The starting design is a nanobody (VHH) that sits against a bacterial DUF5678 domain-containing protein, touching it with all three CDRs.

Target sequence: MTDKKRFLEKNSILIKEFDRYVLEHPAFANKIPDNALVVMHLEGDDEFNNWAKETAQSVAEKDNPIVYVTITELKPVRSRIEKLKLELAA

Starting nanobody: EVQLVESGGGVVQPGRSLRLSCAASGFTLSDYYMHWVRQAPGKGLEWIGNIFLIGRPNYNPSLKSLVTISRDDSTNTLYLQMNSLRAEDTAIYYCARSDYFLKGDPSPRVLDYWGKGTLVTVSS

Predicted structure:
């Protein structure tokens, strides 16, 4: 039951990363056809990739060809804290 | 439950501007691709544009100079600003949602939830 919810959450995370990548890489963005349905795959996660493929195939039409974007590596999650201050309350 | 409610339609004179709103409930707008689509009387659906999850809009090239799509995450509301309206802009305007990255015109089946629409009539 929760596999669908887990996959949707992972998909949203990957799409947000892809949005940022496209914004930062306009030459890459130009290679994506305007009418393409972009489907996110993550190398090494066969369950997610199969779900993403099957889900997209169920809604795709001839005028929306499917394009797969496979992420082969993600940077590790790191703290976004740039500065902090520690205060001990007496 | 997911709901999309458009508002701001009405009768306007040619050359005027109009801002449409789409209030979303049951989901967070910034987690989805949000689209504006319109249908003129007797015509098919025409995609106006969308907004990326990170807030960057993307437009139908034929309408790019006439429209602005924006999103207010604090009110969970999507906007369509239309300028220099003409009679050909008379249409029902819909907001719609998708799970997929799309640079351009989606097929209607890709849009999983639609509002009921708001009518804009441009008449002199």
């Amino acid at each position: 039951m929760t596999d669908k919810k887990r996959f949707l959450e992972k998909n949203s995370i990957l799409i947000k990363e892809f949005d940022r990548y496209v914004l930062e890489h306009p030459a890459f963005a130009n290679k994506i056809p305007d009418n393409a349905l972009v489907v996110m795959h993550l190398e090494g996660d066969d369950e997610f990739n199969n779900w993403a493929k099957e889900t997209a195939q169920s809604v795709a039409e001839k005028d929306n060809p499917i394009v797969y974007v496979t992420i082969t590596e993600l940077k590790p999650v790191r703290s976004r804290i740039e500065k902090l201050k520690l205060e001990l309350a007496a | 439950e997911v709901q999309l409610v458009e508002s701001g339609g009405g009768v306007v004179q040619p050359g005027r501007s109009l801002r449409l709103s789409c209030a979303a409930s049951g989901f967070t707008l910034s987690d989805y691709y949000m689209h504006w689509v319109r249908q003129a009387p007797g015509k098919g659906l025409e995609w106006i544009g969308n907004i990326f999850l990170i807030g960057r809009p993307n437009y139908n090239p034929s309408l790019k100079s006439l429209v602005t799509i924006s999103r207010d995450d604090s009110t969970n509301t999507l906007y369509l600003q239309m300028n220099s309206l003409r009679a050909e802009d008379t249409a029902i305007y819909y907001c719609a949602r998708s799970d997929y990255f799309l640079k351009g015109d989606p097929s209607p089946r890709v849009l999983d939830y639609w509002g009921k629409g708001t009518l804009v009539t441009v008449s002199s």

Numbering runs sequentially along each chain, not by an antibody scheme. CDR1 and CDR2 lie along the target helix carrying Ile15, Lys16, Asp19 and Leu23. CDR3 reaches a hydrophobic patch formed by target Phe18, Val22, Ile32 and Val38, then spreads over the neighbouring strand and loops. Every structure and effect here is predicted, and none comes from a binding measurement. Each variant is built on and compared with the incumbent, the best design so far.

## Variant 1: Phe52Arg and Lys103Tyr

Phe52 in CDR2 rests against target Asp19. Lys103 in CDR3 forms a salt bridge with target Asp34 and hydrogen-bonds to the target backbone at Ala29 and Ile32. Replacing both is predicted to be harmful. No reliable pose emerges, and the blame cannot be divided.

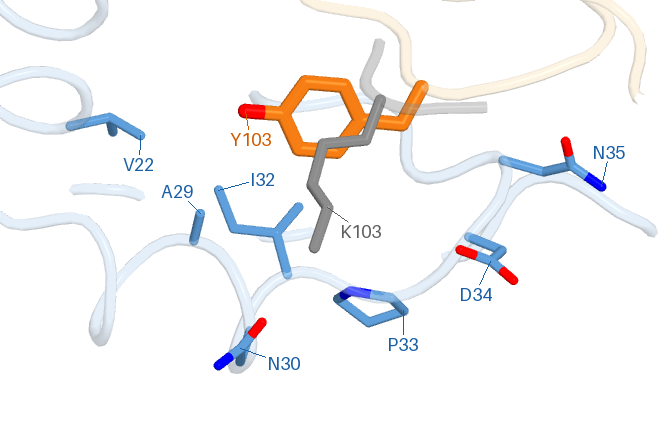
Lys103Tyr near target Ala29, Ile32 and Asp34, with the old side chain gray, the new one orange and target residues blue. The close-ups each come from a single predicted structure, whose polar contacts are dashed; the description keeps to bonds found in a majority of the models.

## Variant 2: Asp105Ser and Val110Gly

In CDR3, the Asp105 backbone hydrogen-bonds to target Asn64, while Val110 leans on target Leu37. The modelled interaction gets weaker, and the placement becomes uncertain. Glycine may leave that leucine uncovered, though either edit could be responsible.

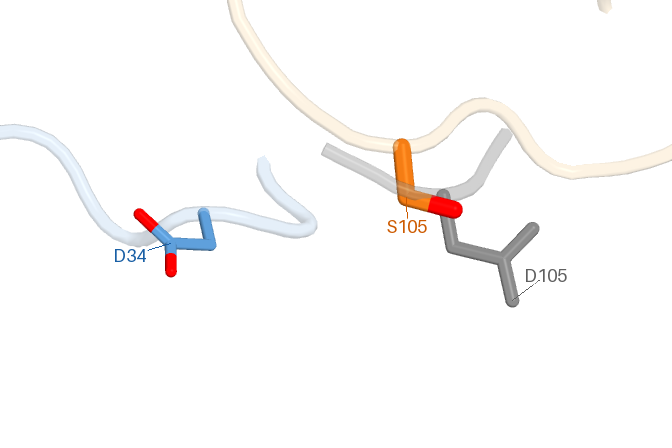
Asp105Ser beside target Asp34, overlaid on the earlier design's pose.

## Variant 3: Phe101Trp and Lys103Tyr

Phe101 occupies the target's hydrophobic patch, and Lys103 holds the adjacent loop. This pair is predicted to be harmful. Without a dependable pose, crowding by two larger side chains is only a guess.

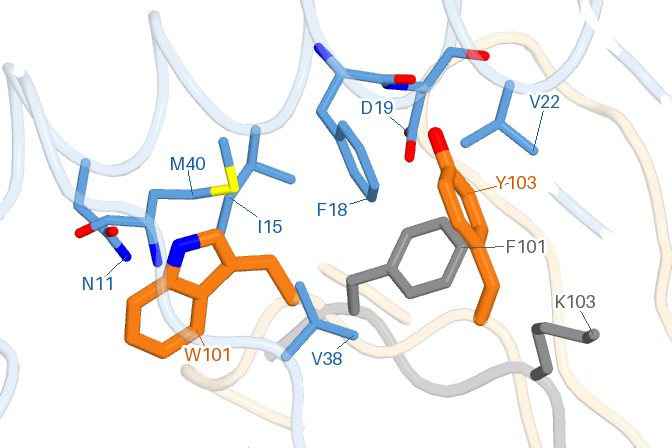
Phe101Trp and Lys103Tyr on the earlier design's pose, with target Phe18, Val22 and Val38.

## Variant 4: Lys103Leu

Only Lys103, the partner of target Ala29, Ile32 and Asp34, changes here. The modelled interaction weakens, leaving the starting design as the incumbent. The pose is unresolved, but leucine has neither a charge nor a side-chain hydrogen-bond donor, so lysine's amino group probably matters.

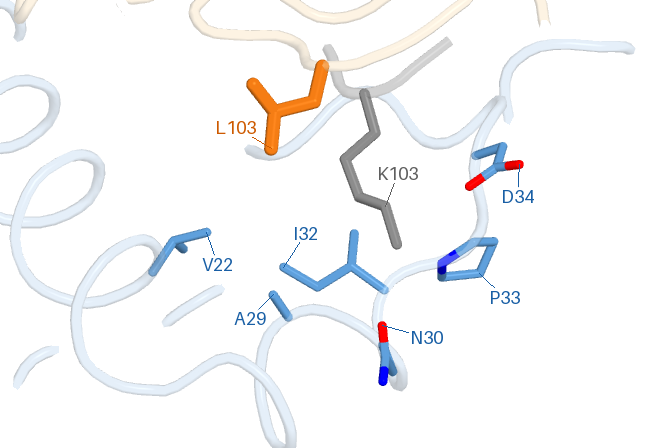
Lys103Leu superimposed on the earlier design's pose, near target Ala29, Ile32 and Asp34.

## Variant 5: Phe101Tyr and Arg109Gly

Phe101 contacts target Phe18, Val22, Ile32 and Val38, pairing backbone to backbone with the last. Further along CDR3, Arg109 forms a salt bridge with target Glu61. The modelled interaction gets much stronger, and both edits enter the incumbent.

Tyr101 keeps the same contacts, while Gly109 only grazes target Val59. CDR1 and CDR2 gain contacts with target Lys16 and Asp19. The salt bridge is evidently dispensable here, and glycine may let the loop settle differently, but this variant cannot apportion credit.

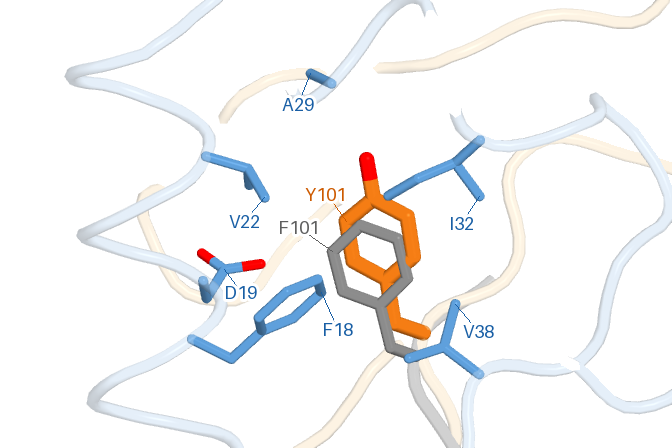
Phe101Tyr among target Phe18, Val22, Ile32 and Val38.

## Variant 6: Lys103Tyr and Asp105Lys

Lys103 grips the target loop around Asp34, and Asp105 reaches target Asn64 through its backbone. Together, the edits are predicted to be very harmful. Tyr103 retains only packing against target Ile32, the Lys105 backbone switches to target Asn35, and Tyr101 loses target Val22 and Ile32. Losing the polar bonds at 103 plausibly loosens this stretch.

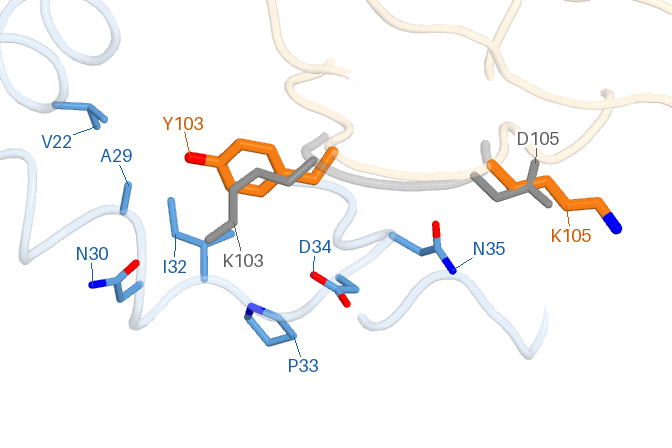
Lys103Tyr and Asp105Lys with target Ile32, Asp34 and Asn35.

## Variant 7: Val110Leu

Val110 sits against target Leu37. With leucine there, the modelled interaction becomes far weaker, and no convincing pose remains. Both residues are hydrophobic, which suggests that valine's smaller size or beta-branched shape is what fits.

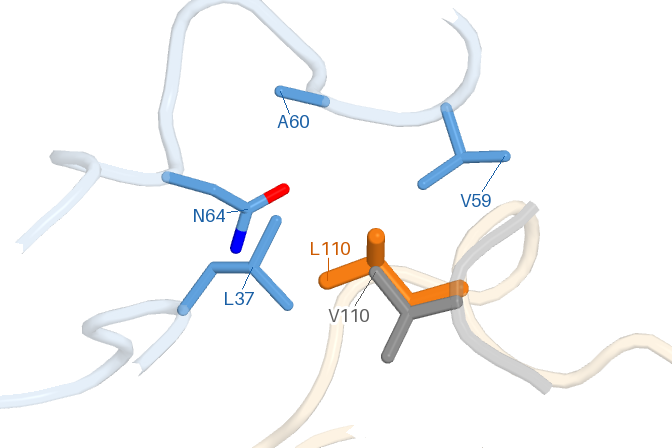
Val110Leu beside target Leu37 and Val59.

## Variant 8: Leu53Ser and Lys103Tyr

Leu53 in CDR2 covers target Ile15, Lys16 and Asp19, while Lys103 pairs with target Asp34. The predicted harm is large. The geometry is uncertain, although serine offers less packing surface and tyrosine cannot keep the salt bridge.

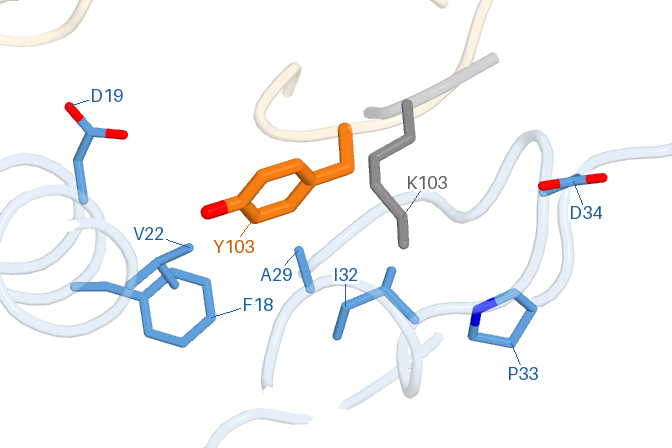
Lys103Tyr with target Ala29, Ile32 and Asp34.

## Variant 9: Ile54Arg and Tyr101Val

Ile54 touches target Leu23 and makes a backbone hydrogen bond to target Asp19; Tyr101 fills the hydrophobic patch. A much weaker modelled interaction follows, with no trustworthy pose. Valine may be too short to replace the ring, though the arginine could also contribute.

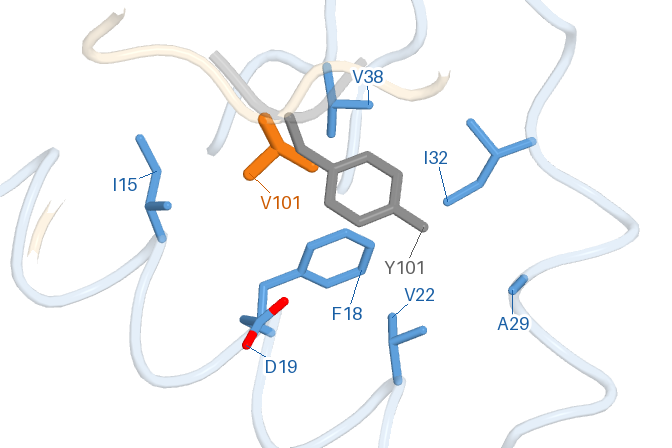
Tyr101Val amid target Phe18, Val22, Ile32 and Val38.

## Variant 10: Arg56Ser

In the incumbent, Arg56 of CDR2 only brushes target Leu23. Shortening it is predicted to be harmful. Ser56 makes no lasting contact, and its neighbours rearrange: Phe52 gains packing on the helix, while Tyr33 and Leu53 lose some of their hold. The arginine may therefore help indirectly, by positioning CDR2.

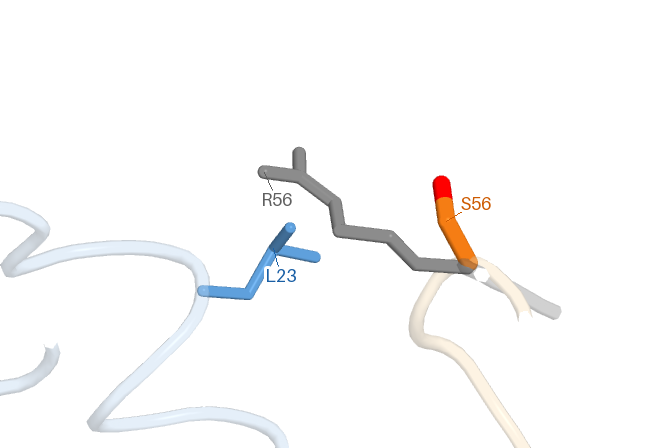
Arg56Ser near target Leu23.

## Variant 11: Tyr101Phe and Ser107Lys

Tyr101 lies in the hydrophobic patch. Ser107 in CDR3 nestles against target Glu61 and hydrogen-bonds to target Val59 and Asn64. The modelled interaction weakens sharply, and the nanobody cannot be placed reliably. Lysine may be too long for serine's niche, but its effect is not isolated.

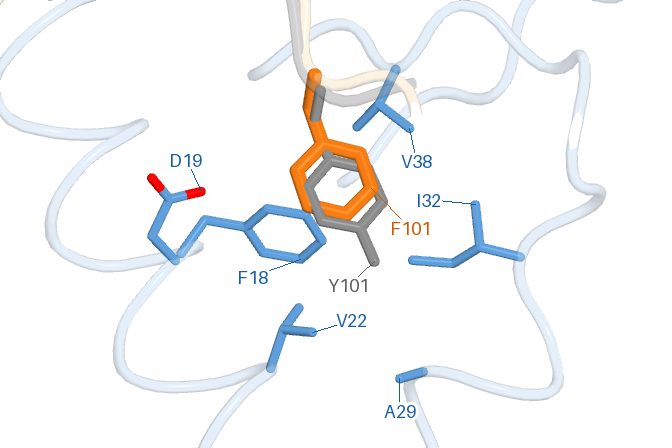
Tyr101Phe with target Phe18, Val22, Ile32 and Val38.

## Variant 12: Leu102Ser and Gly109Ile

Leu102 in CDR3 lies across target Asn35, Ala36 and Leu37, and Gly109 skims target Val59. This combination is predicted to be strongly harmful. Ser102 hydrogen-bonds to target Asn35 and Ile109 meets target Glu61, but the pose shifts and all three CDRs lose contacts. The new contacts seem a poor trade for leucine's packing or glycine's flexibility.

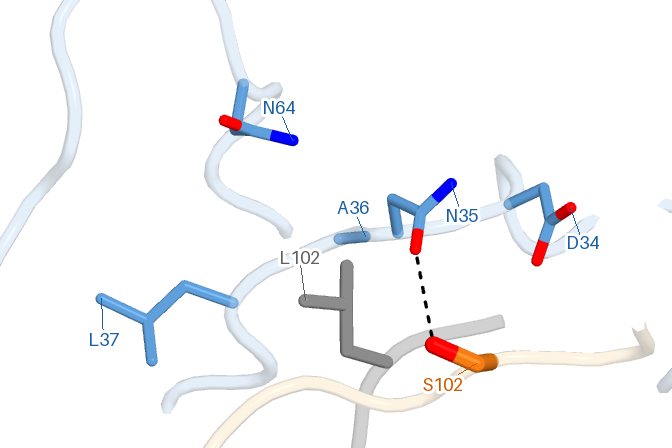
Leu102Ser beside target Asn35, Ala36 and Leu37.

## Variant 13: Leu53Glu and Asp105Glu

Leu53 contacts target Ile15, Lys16 and Asp19, and the Asp105 backbone bonds to target Asn64. The modelled interaction gets much weaker. Glu53 forms salt bridges with target Lys16 and Arg20, yet Glu105 hardly reaches target Asn64, and binder Ile54 and Tyr101 lose their backbone bonds to the target. The added charge pairs apparently cannot offset those losses.

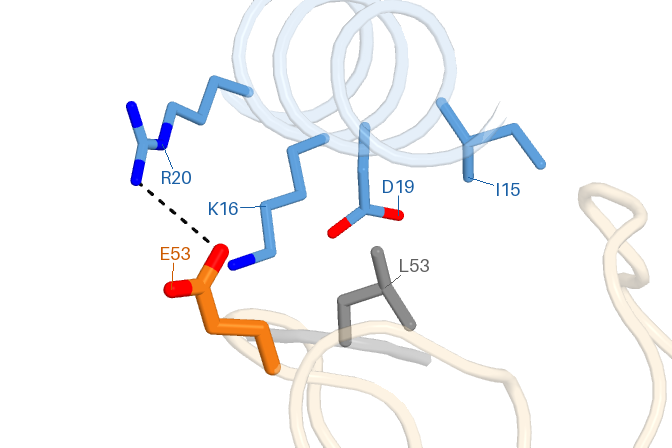
Leu53Glu with target Ile15, Lys16, Asp19 and Arg20.

## Variant 14: Tyr101Trp and Leu102Arg

These neighbours cover the hydrophobic patch and target Asn35 through Leu37. Changing both is predicted to do considerable harm. No clear pose explains why, though extra bulk and charge could disturb a largely nonpolar fit.

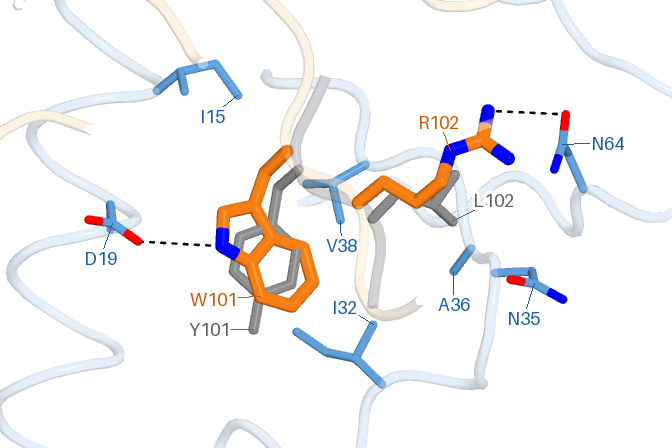
Tyr101Trp and Leu102Arg near target Ile32, Asn35, Ala36 and Val38.

## Variant 15: Tyr101Phe

This edit removes just the hydroxyl from the ring touching target Phe18, Val22, Ile32 and Val38. The modelled interaction gets weaker. Phe101 makes the same contacts, so they do not explain the difference. Still, the comparison isolates a predicted benefit of tyrosine when Gly109 is present.

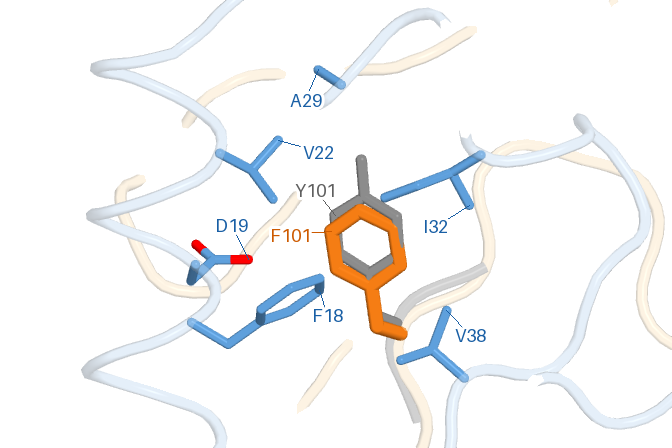
Tyr101Phe against target Phe18, Val22, Ile32 and Val38.

## Variant 16: Tyr101Phe and Gly109Asn

The same ring edit in the patch now accompanies a change at Gly109, which lightly touches target Val59. The pair is predicted to be very harmful, and the pose is uncertain. Since the drop exceeds that of Tyr101Phe alone, asparagine likely adds a penalty, perhaps because the loop needs glycine's backbone freedom.

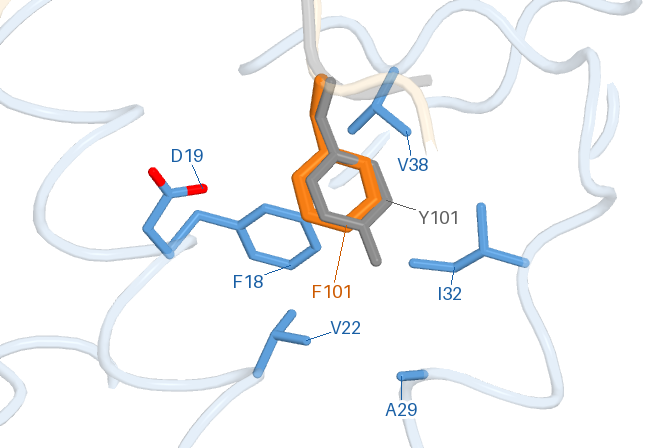
Tyr101Phe surrounded by target Phe18, Val22, Ile32 and Val38.

## Variant 17: Tyr33Ile and Asp105Ile

Tyr33 in CDR1 presses on target Ile15 and Asp19 and hydrogen-bonds to the latter; the Asp105 backbone bonds to target Asn64. The result is a weaker modelled interaction. Ile33 scarcely reaches target Ile15, whereas Ile105 keeps its backbone bond and adds one to target Asn35. Losing the tyrosine seems the likelier cause, although other contacts also shift.

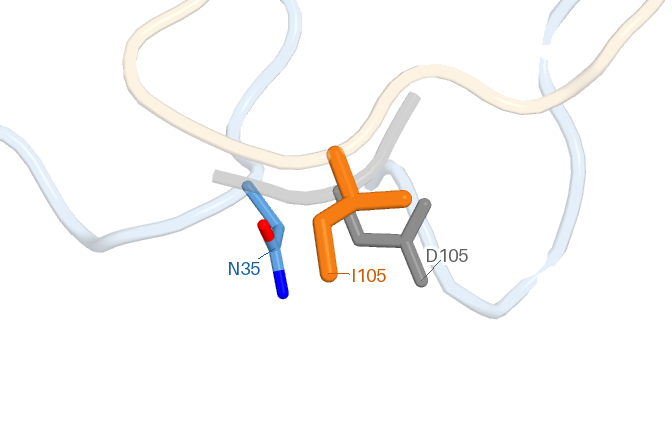
Asp105Ile beside target Asn35.

## Variant 18: Leu53Thr

Leu53 rests on target Ile15, Lys16 and Asp19, with a backbone hydrogen bond to the aspartate. Threonine is predicted to be helpful and joins the incumbent.

Thr53 keeps that bond and the packing against target Ile15 and Lys16, and adds a side-chain hydrogen bond to target Asp19. Binder Asp31, Asp99 and Tyr100 also gain hydrogen bonds, to target Ser12, Asn11 and Ala56 respectively. Threonine probably suits this mixed surface by offering both a methyl group and a hydroxyl.

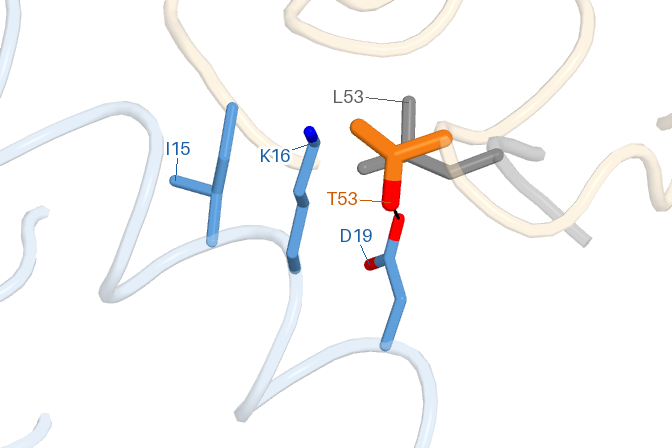
Leu53Thr with target Ile15, Lys16 and Asp19.

## Variant 19: Ile54Asn and Asp99Pro

Ile54 now lies against target Asp19, Arg20 and Leu23, while Asp99 in CDR3 bonds through its backbone to target Asn11. The modelled interaction gets stronger, and both edits are kept.

Asn54 hydrogen-bonds to the backbone of target Asp19, Pro99 preserves the bond to target Asn11, and binder Asp31 gains packing on target Ser12. Asparagine may secure CDR2 and proline may stiffen CDR3, but neither is tested alone.

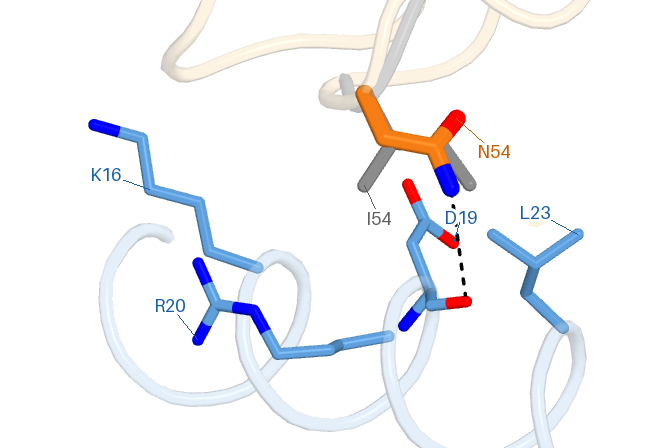
Ile54Asn near target Asp19, Arg20 and Leu23.

## The best design and what the target wants

Variant 19 is the best overall, with a modelled interaction far stronger than the starting design's and a confidently predicted interface. It carries Leu53Thr, Ile54Asn, Asp99Pro, Phe101Tyr and Arg109Gly.

Final nanobody: EVQLVESGGGVVQPGRSLRLSCAASGFTLSDYYMHWVRQAPGKGLEWIGNIFTNGRPNYNPSLKSLVTISRDDSTNTLYLQMNSLRAEDTAIYYCARSPYYLKGDPSPGVLDYWGKGTLVTVSS

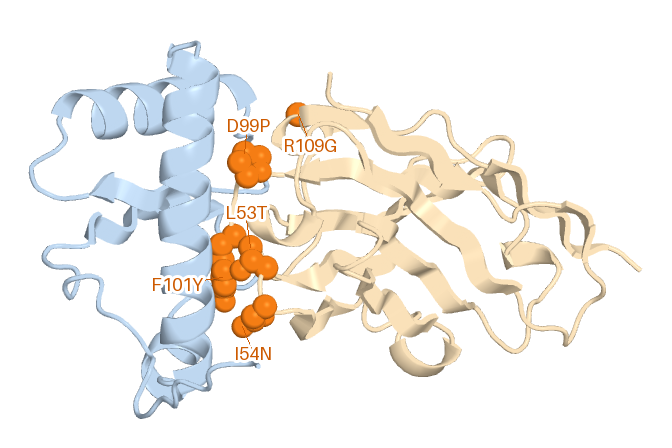
The whole final complex, with the target pale blue, the binder pale orange and side chains that differ from the start as orange spheres.

The predictions favor a CDR3 that combines close hydrophobic packing with a polar anchor. Tyrosine is the best residue tried at binder position 101, against target Phe18, Ile32 and Val38. Binder Tyr100, Leu102 and a compact Val110 gather around target Leu37, while Lys103 supplies a positive charge for target Asp34 and hydrogen bonds for the nearby backbone. Small residues appear preferable at 107 and 109, although that evidence comes from paired edits.

Along the helix, the predictions favor neutral hydrogen-bond donors around target Asp19, supplied by binder Tyr33, Thr53 and Asn54, with binder Asp31 pairing with target Lys16. Asn54 and Pro99 are supported only as a pair.

They argue against removing the charge at binder position 103, enlarging Val110, or trimming Arg56 merely because it makes little contact. New salt bridges also deserve caution when they come at the expense of existing packing and backbone hydrogen bonds.